How does an antibody grip a surface crowded with negative charge? This site on an ABM domain-containing protein from the Terrabacteria group is largely helical and rich in carboxylates, with a few aromatic and hydrophobic side chains alongside. Burying those charges costs hydration, which a binder must repay.

Target: MKFIQVMEFKSTIEEAQKGLEEYIEVAGSKTTARVVTICVDRDDPETIIQIIEFDSYESAMQNNELDETQESSSEHEENVGSVTFRNLDVAGVYEL

Starting antibody Fv: VH: QVQLVQSGAEVKKPGSSVKVSCKASGGTDALNGVSWVRQAPGQGLEWMGGINRNKVIKNYAQKFQGRVTITADESSAYMELSSLRSEDTAVYYCATGDPGLSYLVFAYWGQGTLVTVSS VL: DIQMTQSPSTLSASVGDRVTITCRASQNIKGRLAWYQQKPGKAPNLLIYKASTLQTGVPSRFSGSGSGTEFTLTISSLQPDDLATYYCQQYRRRATFGQGTKVEVK

All structures and binding effects here are computed and would need experiments to confirm them. H: and L: mark the binder's heavy and light chains, and unprefixed residues belong to the target. Numbering is sequential along each chain, not by an antibody scheme. The starting design is the first running best.

## Round 1: L:Y91L

L:Tyr91, in CDR-L3, only grazes Ser74. The L:Y91L variant is predicted to lose much of its affinity, and no reliable complex emerges. So faint a contact cannot explain this; perhaps the position needs a polar group. The mutation is dropped.

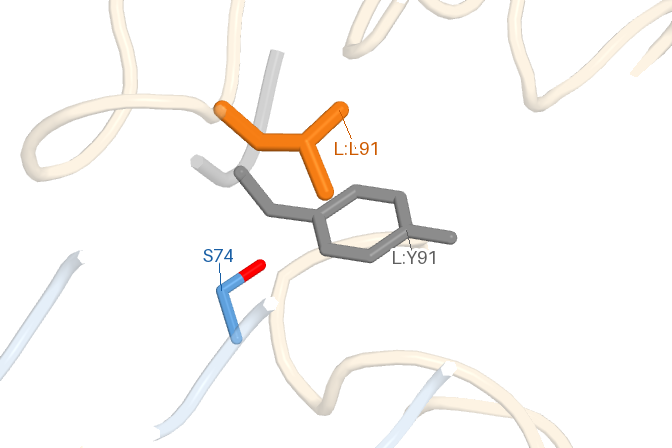
L:Y91L beside Ser74, with the old side chain gray, the new one orange and target residues blue. Dashes in these pictures mark polar contacts in a single prediction; the discussion ignores those that don't recur across predictions.

## Round 2: H:K55N/L:R32K

H:Lys55, in CDR-H2, forms a salt bridge with Glu77, packs against Phe85 and hydrogen-bonds to Gln5, Asn64 and Ser73. L:Arg32, in CDR-L1, bonds to Ser74 and pairs with Glu78.

According to the prediction, the pair makes the binder far worse at holding the target. Its placement becomes uncertain. Asparagine lacks lysine's charge and reach, and lysine offers fewer hydrogen bonds than arginine, so either could be responsible.

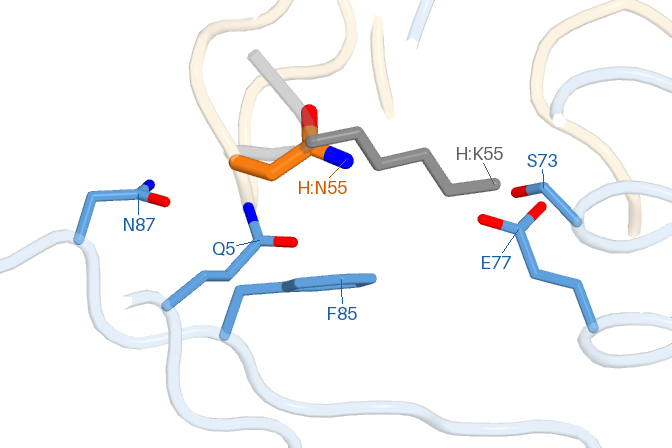
H:K55N with Gln5, Ser73, Glu77 and Phe85.

## Round 3: H:I57L/H:K58G/H:N59H/L:R32L

In CDR-H2, H:Ile57 rests on Asn64, H:Lys58 brushes Met61 and Glu65, and H:Asn59 bonds to Gln70. L:Arg32 holds Ser74 and Glu78.

This variant is predicted to fall far below the running best, with no dependable binding mode. Leucine cannot form a salt bridge and glycine may loosen the loop, but their effects are inseparable here.

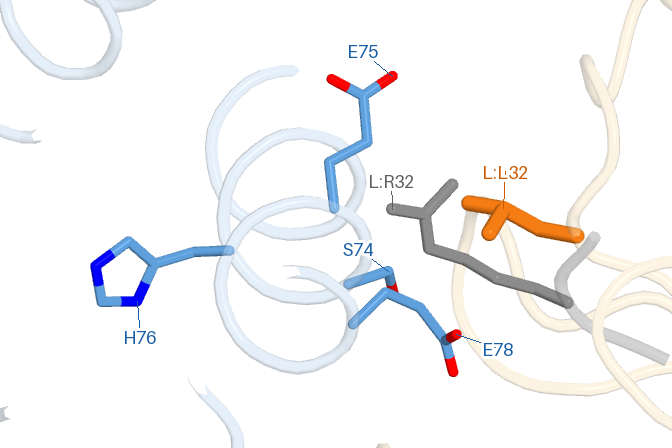
L:R32L with Ser74, Glu75 and Glu78.

## Round 4: H:N54D/H:V56F/H:S102A/L:R32Y

H:Asn54 makes backbone hydrogen bonds with Gln5 and Asn87, and H:Val56 nestles against Phe3, Tyr57 and Met61. H:Ser102, in CDR-H3, skims Glu77, while L:Arg32 pairs with Glu78.

The variant loses predicted affinity heavily and cannot be placed with confidence. Phenylalanine may crowd the hydrophobic patch, and the net charge shifts toward negative against an acidic target.

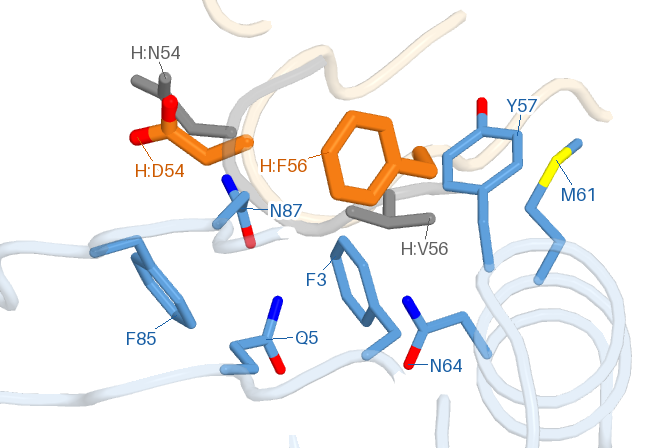
H:V56F/H:N54D with Phe3, Gln5, Tyr57, Met61 and Asn87.

## Round 5: H:V56H/H:K58R/L:G31N/L:R94Y

H:Val56 occupies the hydrophobic patch, H:Lys58 lies at its edge, and L:Gly31 has no stable partner. L:Arg94, in CDR-L3, pairs with Asp67 and makes a backbone bond with Gln70.

The prediction has the binder holding the target far less well, without a trustworthy complex. A polar ring in the patch and a lost salt bridge are both plausible causes. The starting design still stands.

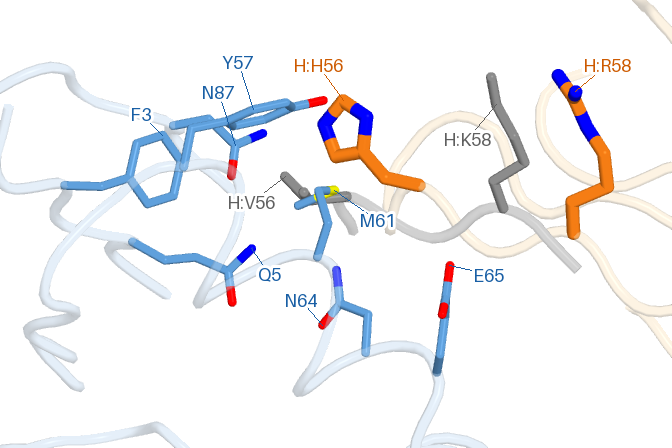
H:V56H/H:K58R with Phe3, Tyr57, Met61, Asn64 and Glu65.

## Round 6: H:N54Q/H:I57V/H:S102Y/L:R92Y

H:Asn54 bonds to Gln5 and Asn87, H:Ile57 rests on Asn64, and H:Ser102 skims Glu77. L:Arg92 forms salt bridges with Glu71 and Glu75.

In the model, this variant far outperforms the running best, and all four mutations are kept. H:Tyr102 lies across Ser73, Ser74 and Glu77, while L:Tyr92 packs against Glu71 and makes a backbone bond with Ser74. H:Val57 reaches Glu65 too, H:Gln54 retains Asn87, and L:Tyr91 now bonds to Glu78. Broader coverage of the helix may outweigh the lost salt bridges, though no single mutation can take the credit.

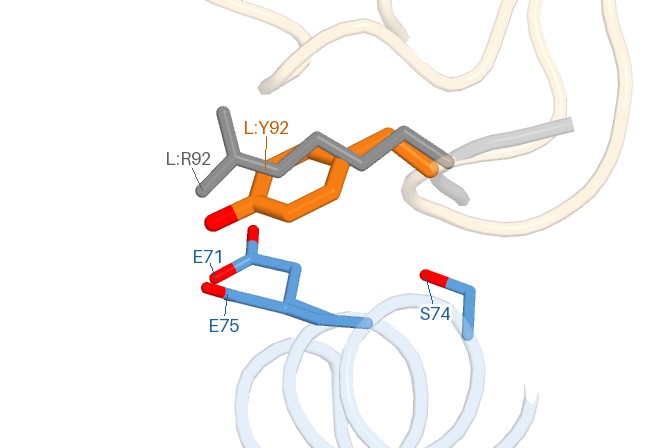
L:R92Y with Glu71, Ser74 and Glu75.

## Round 7: H:K55R/H:K58F/L:Q27H/L:R93S

H:Lys55 pairs with Glu77, and L:Arg93 with Asp67 and Glu71. H:Lys58 and L:Gln27 lightly touch Glu65 and Glu71, respectively.

The variant is expected to lose affinity sharply, and its docking is unresolved. Removing positive charge at H:58 and L:93 may be costly. The set is discarded.

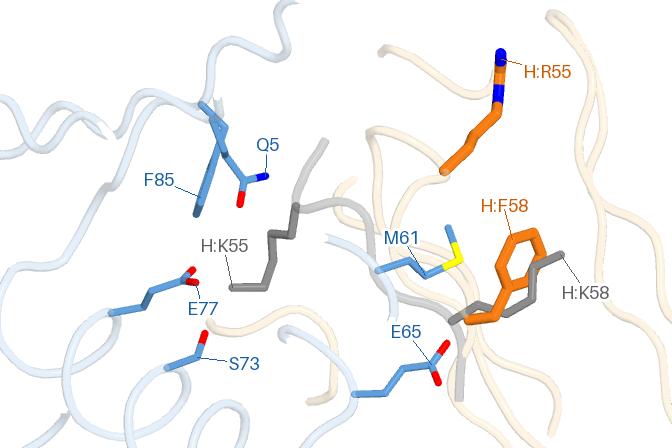
H:K55R/H:K58F laid onto the earlier pose, with Met61, Glu65, Glu77 and Phe85.

## Round 8: H:Y102R/L:R93K

H:Tyr102 covers Ser73, Ser74 and Glu77. L:Arg93 both packs against and pairs with Asp67 and Glu71.

According to the prediction, these mutations weaken the binder's hold. H:Arg102 finds no lasting partner, and L:Lys93 keeps the salt bridges but loses the packing. Charge alone seems a poor substitute for close fit, and neither is kept.

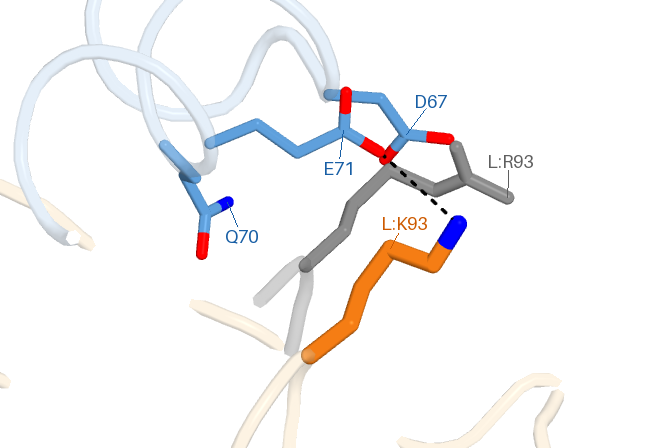
L:R93K with Asp67, Gln70 and Glu71.

## Round 9: H:R53N

H:Arg53, in CDR-H2, makes only glancing contact with Asn87. The variant is computed to underperform the running best by a wide margin, with no credible complex. Direct contacts do not explain this; a long cationic side chain may support the loop or attract the target from a distance.

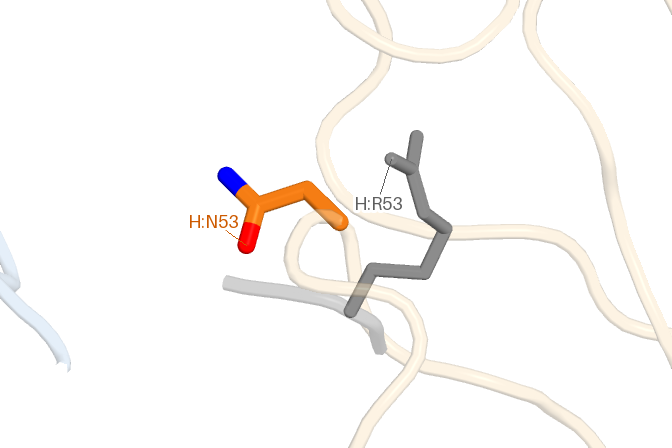
H:R53N laid onto the earlier pose, with no target residue close enough to draw.

## Round 10: H:K55R

H:Lys55 engages Gln5, Asn64, Ser73, Glu77 and Phe85. The H:K55R variant gains predicted affinity and becomes the running best.

Arginine keeps the same partners, so the contacts leave the gain unexplained. Its flat guanidinium may fit better between Glu77 and Phe85. Round 7's loss therefore probably came from the accompanying mutations or their combination.

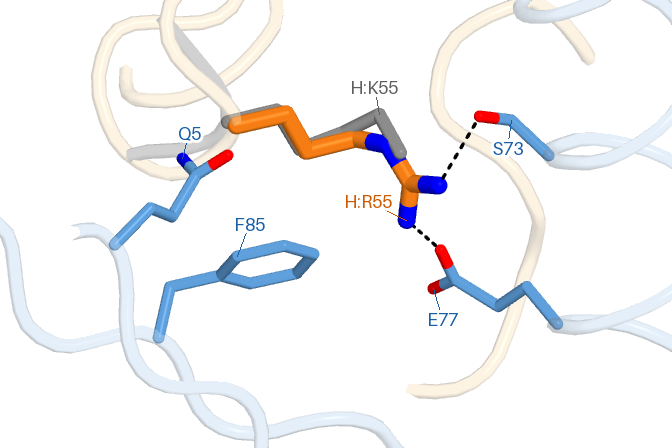
H:K55R with Gln5, Ser73, Glu77 and Phe85.

## Round 11: H:V57F/L:Y91F

H:Val57 sits against Asn64 and Glu65, and L:Tyr91 bonds to Glu78. The prediction makes this binder worse at holding the target.

H:Phe57 additionally reaches Gln70, but L:Phe91, lacking the hydroxyl, loses Glu78, and H:Tyr102 loses its packing. The larger ring at H:57 may shift the interface. Both mutations are dropped.

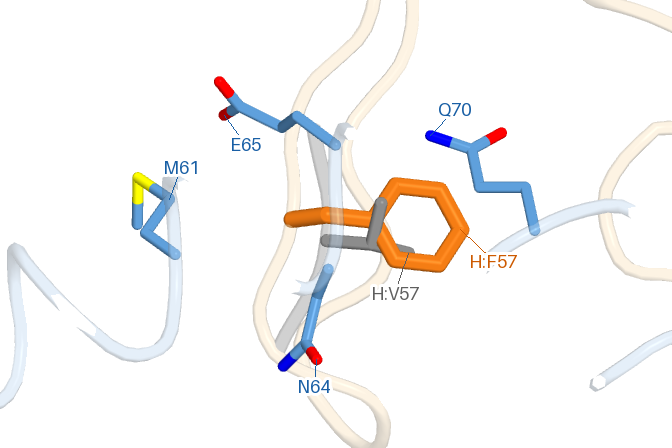
H:V57F with Asn64, Glu65 and Gln70.

## Round 12: H:V57I/H:L101K/H:Y102N/L:Y92R

H:Val57 touches Asn64 and Glu65, and H:Leu101 brushes Glu77. H:Tyr102 and L:Tyr92 lie along the helix around Ser74.

As modelled, the variant greatly underperforms the running best. H:Ile57 loses Glu65, H:Lys101 and H:Asn102 make only marginal contact, and L:Arg92 pairs with Glu71 but gives up Ser74. Added charge apparently cannot replace the tyrosines, although this round does not isolate them.

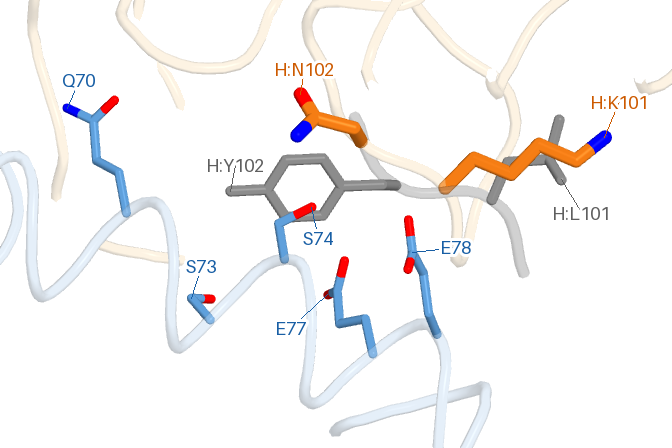
H:Y102N/H:L101K with Ser73, Ser74 and Glu77.

## Round 13: H:R53N/H:R55K/H:Y102T/H:V105I

H:Arg53 grazes Asn87, and H:Val105 grazes Glu78. H:Arg55 and H:Tyr102 both engage Ser73 and Glu77.

The variant suffers a large predicted loss of affinity, and no convincing complex forms. That fits earlier rounds: H:R53N was damaging alone, and H:R55K reverses a gain.

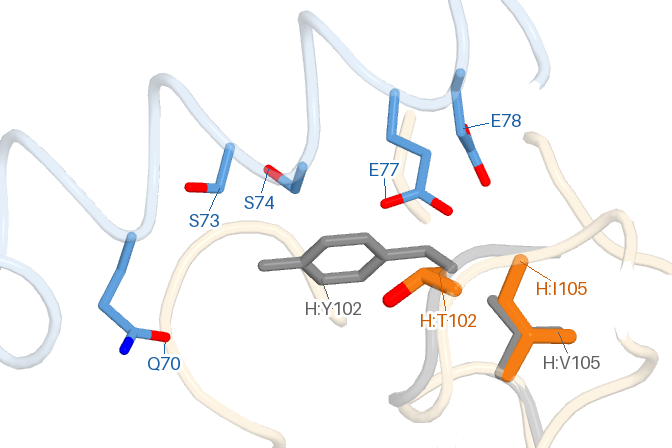
H:Y102T/H:V105I laid onto the earlier pose, with Ser73, Ser74, Glu77 and Glu78.

## Round 14: H:R53K/L:Y91D

H:Arg53 lightly touches Asn87, while L:Tyr91 packs against and bonds to Glu78. According to the prediction, the pair improves the binder's hold, and both are kept.

H:Lys53 preserves the charge and the faint contact. L:Asp91 makes a backbone bond with Ser74, L:Gly31 makes one with Glu78, and L:Lys30 packs against Glu75, although H:Arg55 and H:Tyr102 let go of Ser73. An added acid is surprising here; its small size may let the light chain settle closer, but neither mutation is tested alone.

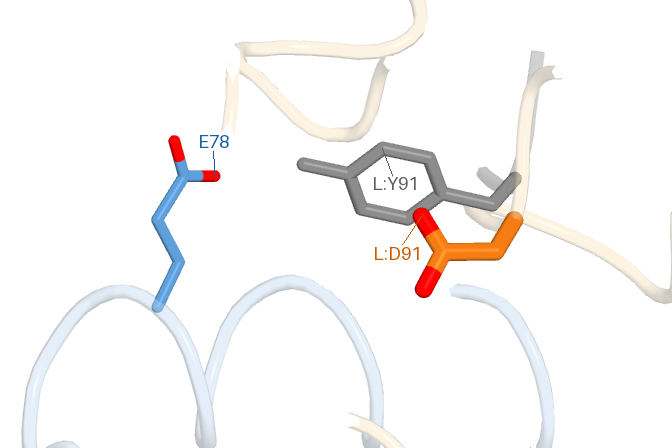
L:Y91D beside Glu78.

## Round 15: H:N59Q/H:Y103K/L:Y92K/L:R93K

H:Asn59 and H:Tyr103 skim Gln70. L:Tyr92 spans Glu71, Ser74 and Glu75, and L:Arg93 pairs with Asp67 and Glu71.

This variant is predicted to fall well short of the running best. H:Gln59 bonds to Gln70, but H:Lys103 and L:Lys92 scarcely reach the target, and L:Lys93 loses Asp67. CDR-L1 contacts also slip, suggesting that flexible lysines fit this helix less well.

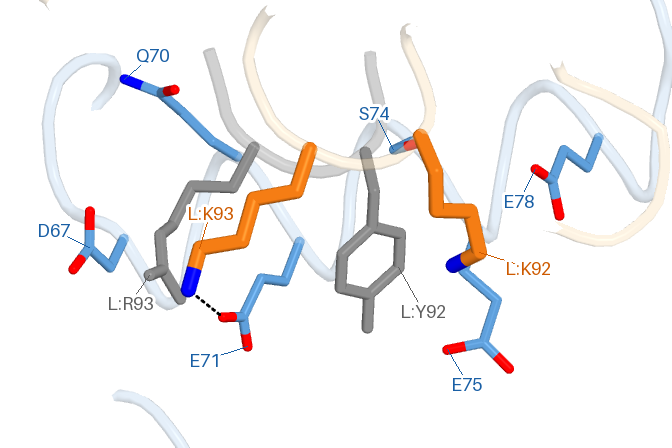
L:Y92K/L:R93K with Asp67, Glu71, Ser74 and Glu75.

## What this target wants

The best design comes from round 14 and carries H:R53K/H:N54Q/H:K55R/H:I57V/H:S102Y/L:Y91D/L:R92Y. Its interface is confidently modelled, and its predicted binding is far better than the start's.

Final design: VH: QVQLVQSGAEVKKPGSSVKVSCKASGGTDALNGVSWVRQAPGQGLEWMGGINKQRVVKNYAQKFQGRVTITADESSAYMELSSLRSEDTAVYYCATGDPGLYYLVFAYWGQGTLVTVSS VL: DIQMTQSPSTLSASVGDRVTITCRASQNIKGRLAWYQQKPGKAPNLLIYKASTLQTGVPSRFSGSGSGTEFTLTISSLQPDDLATYYCQQDYRRATFGQGTKVEVK

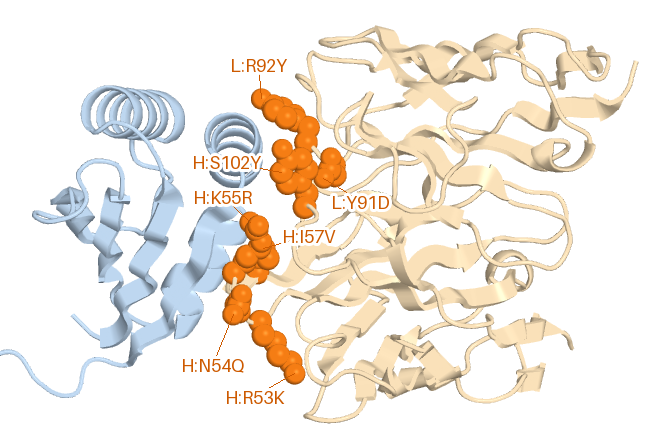
The final complex, with the target pale blue, the binder pale orange and changed side chains as orange spheres.

The predictions favor well-placed arginines: H:55 between Glu77 and Phe85, L:32 at Ser74 and Glu77, L:93 at Asp67 and Glu71, and L:94 at Asp67. They favor tyrosines at L:92 and H:102 to cover the acidic helix, and compact valines at H:56, against Tyr57, Ala60 and Met61, and H:57, against Asn64 and Glu65. Apart from H:55, these preferences rest on combined mutations.

Even with little direct contact, H:53 appears to need a long positive side chain and L:91 a polar one. The predictions argue against rings at H:56, removing the anchoring charges, and trading close-packed tyrosines for extra cations merely because the target is acidic.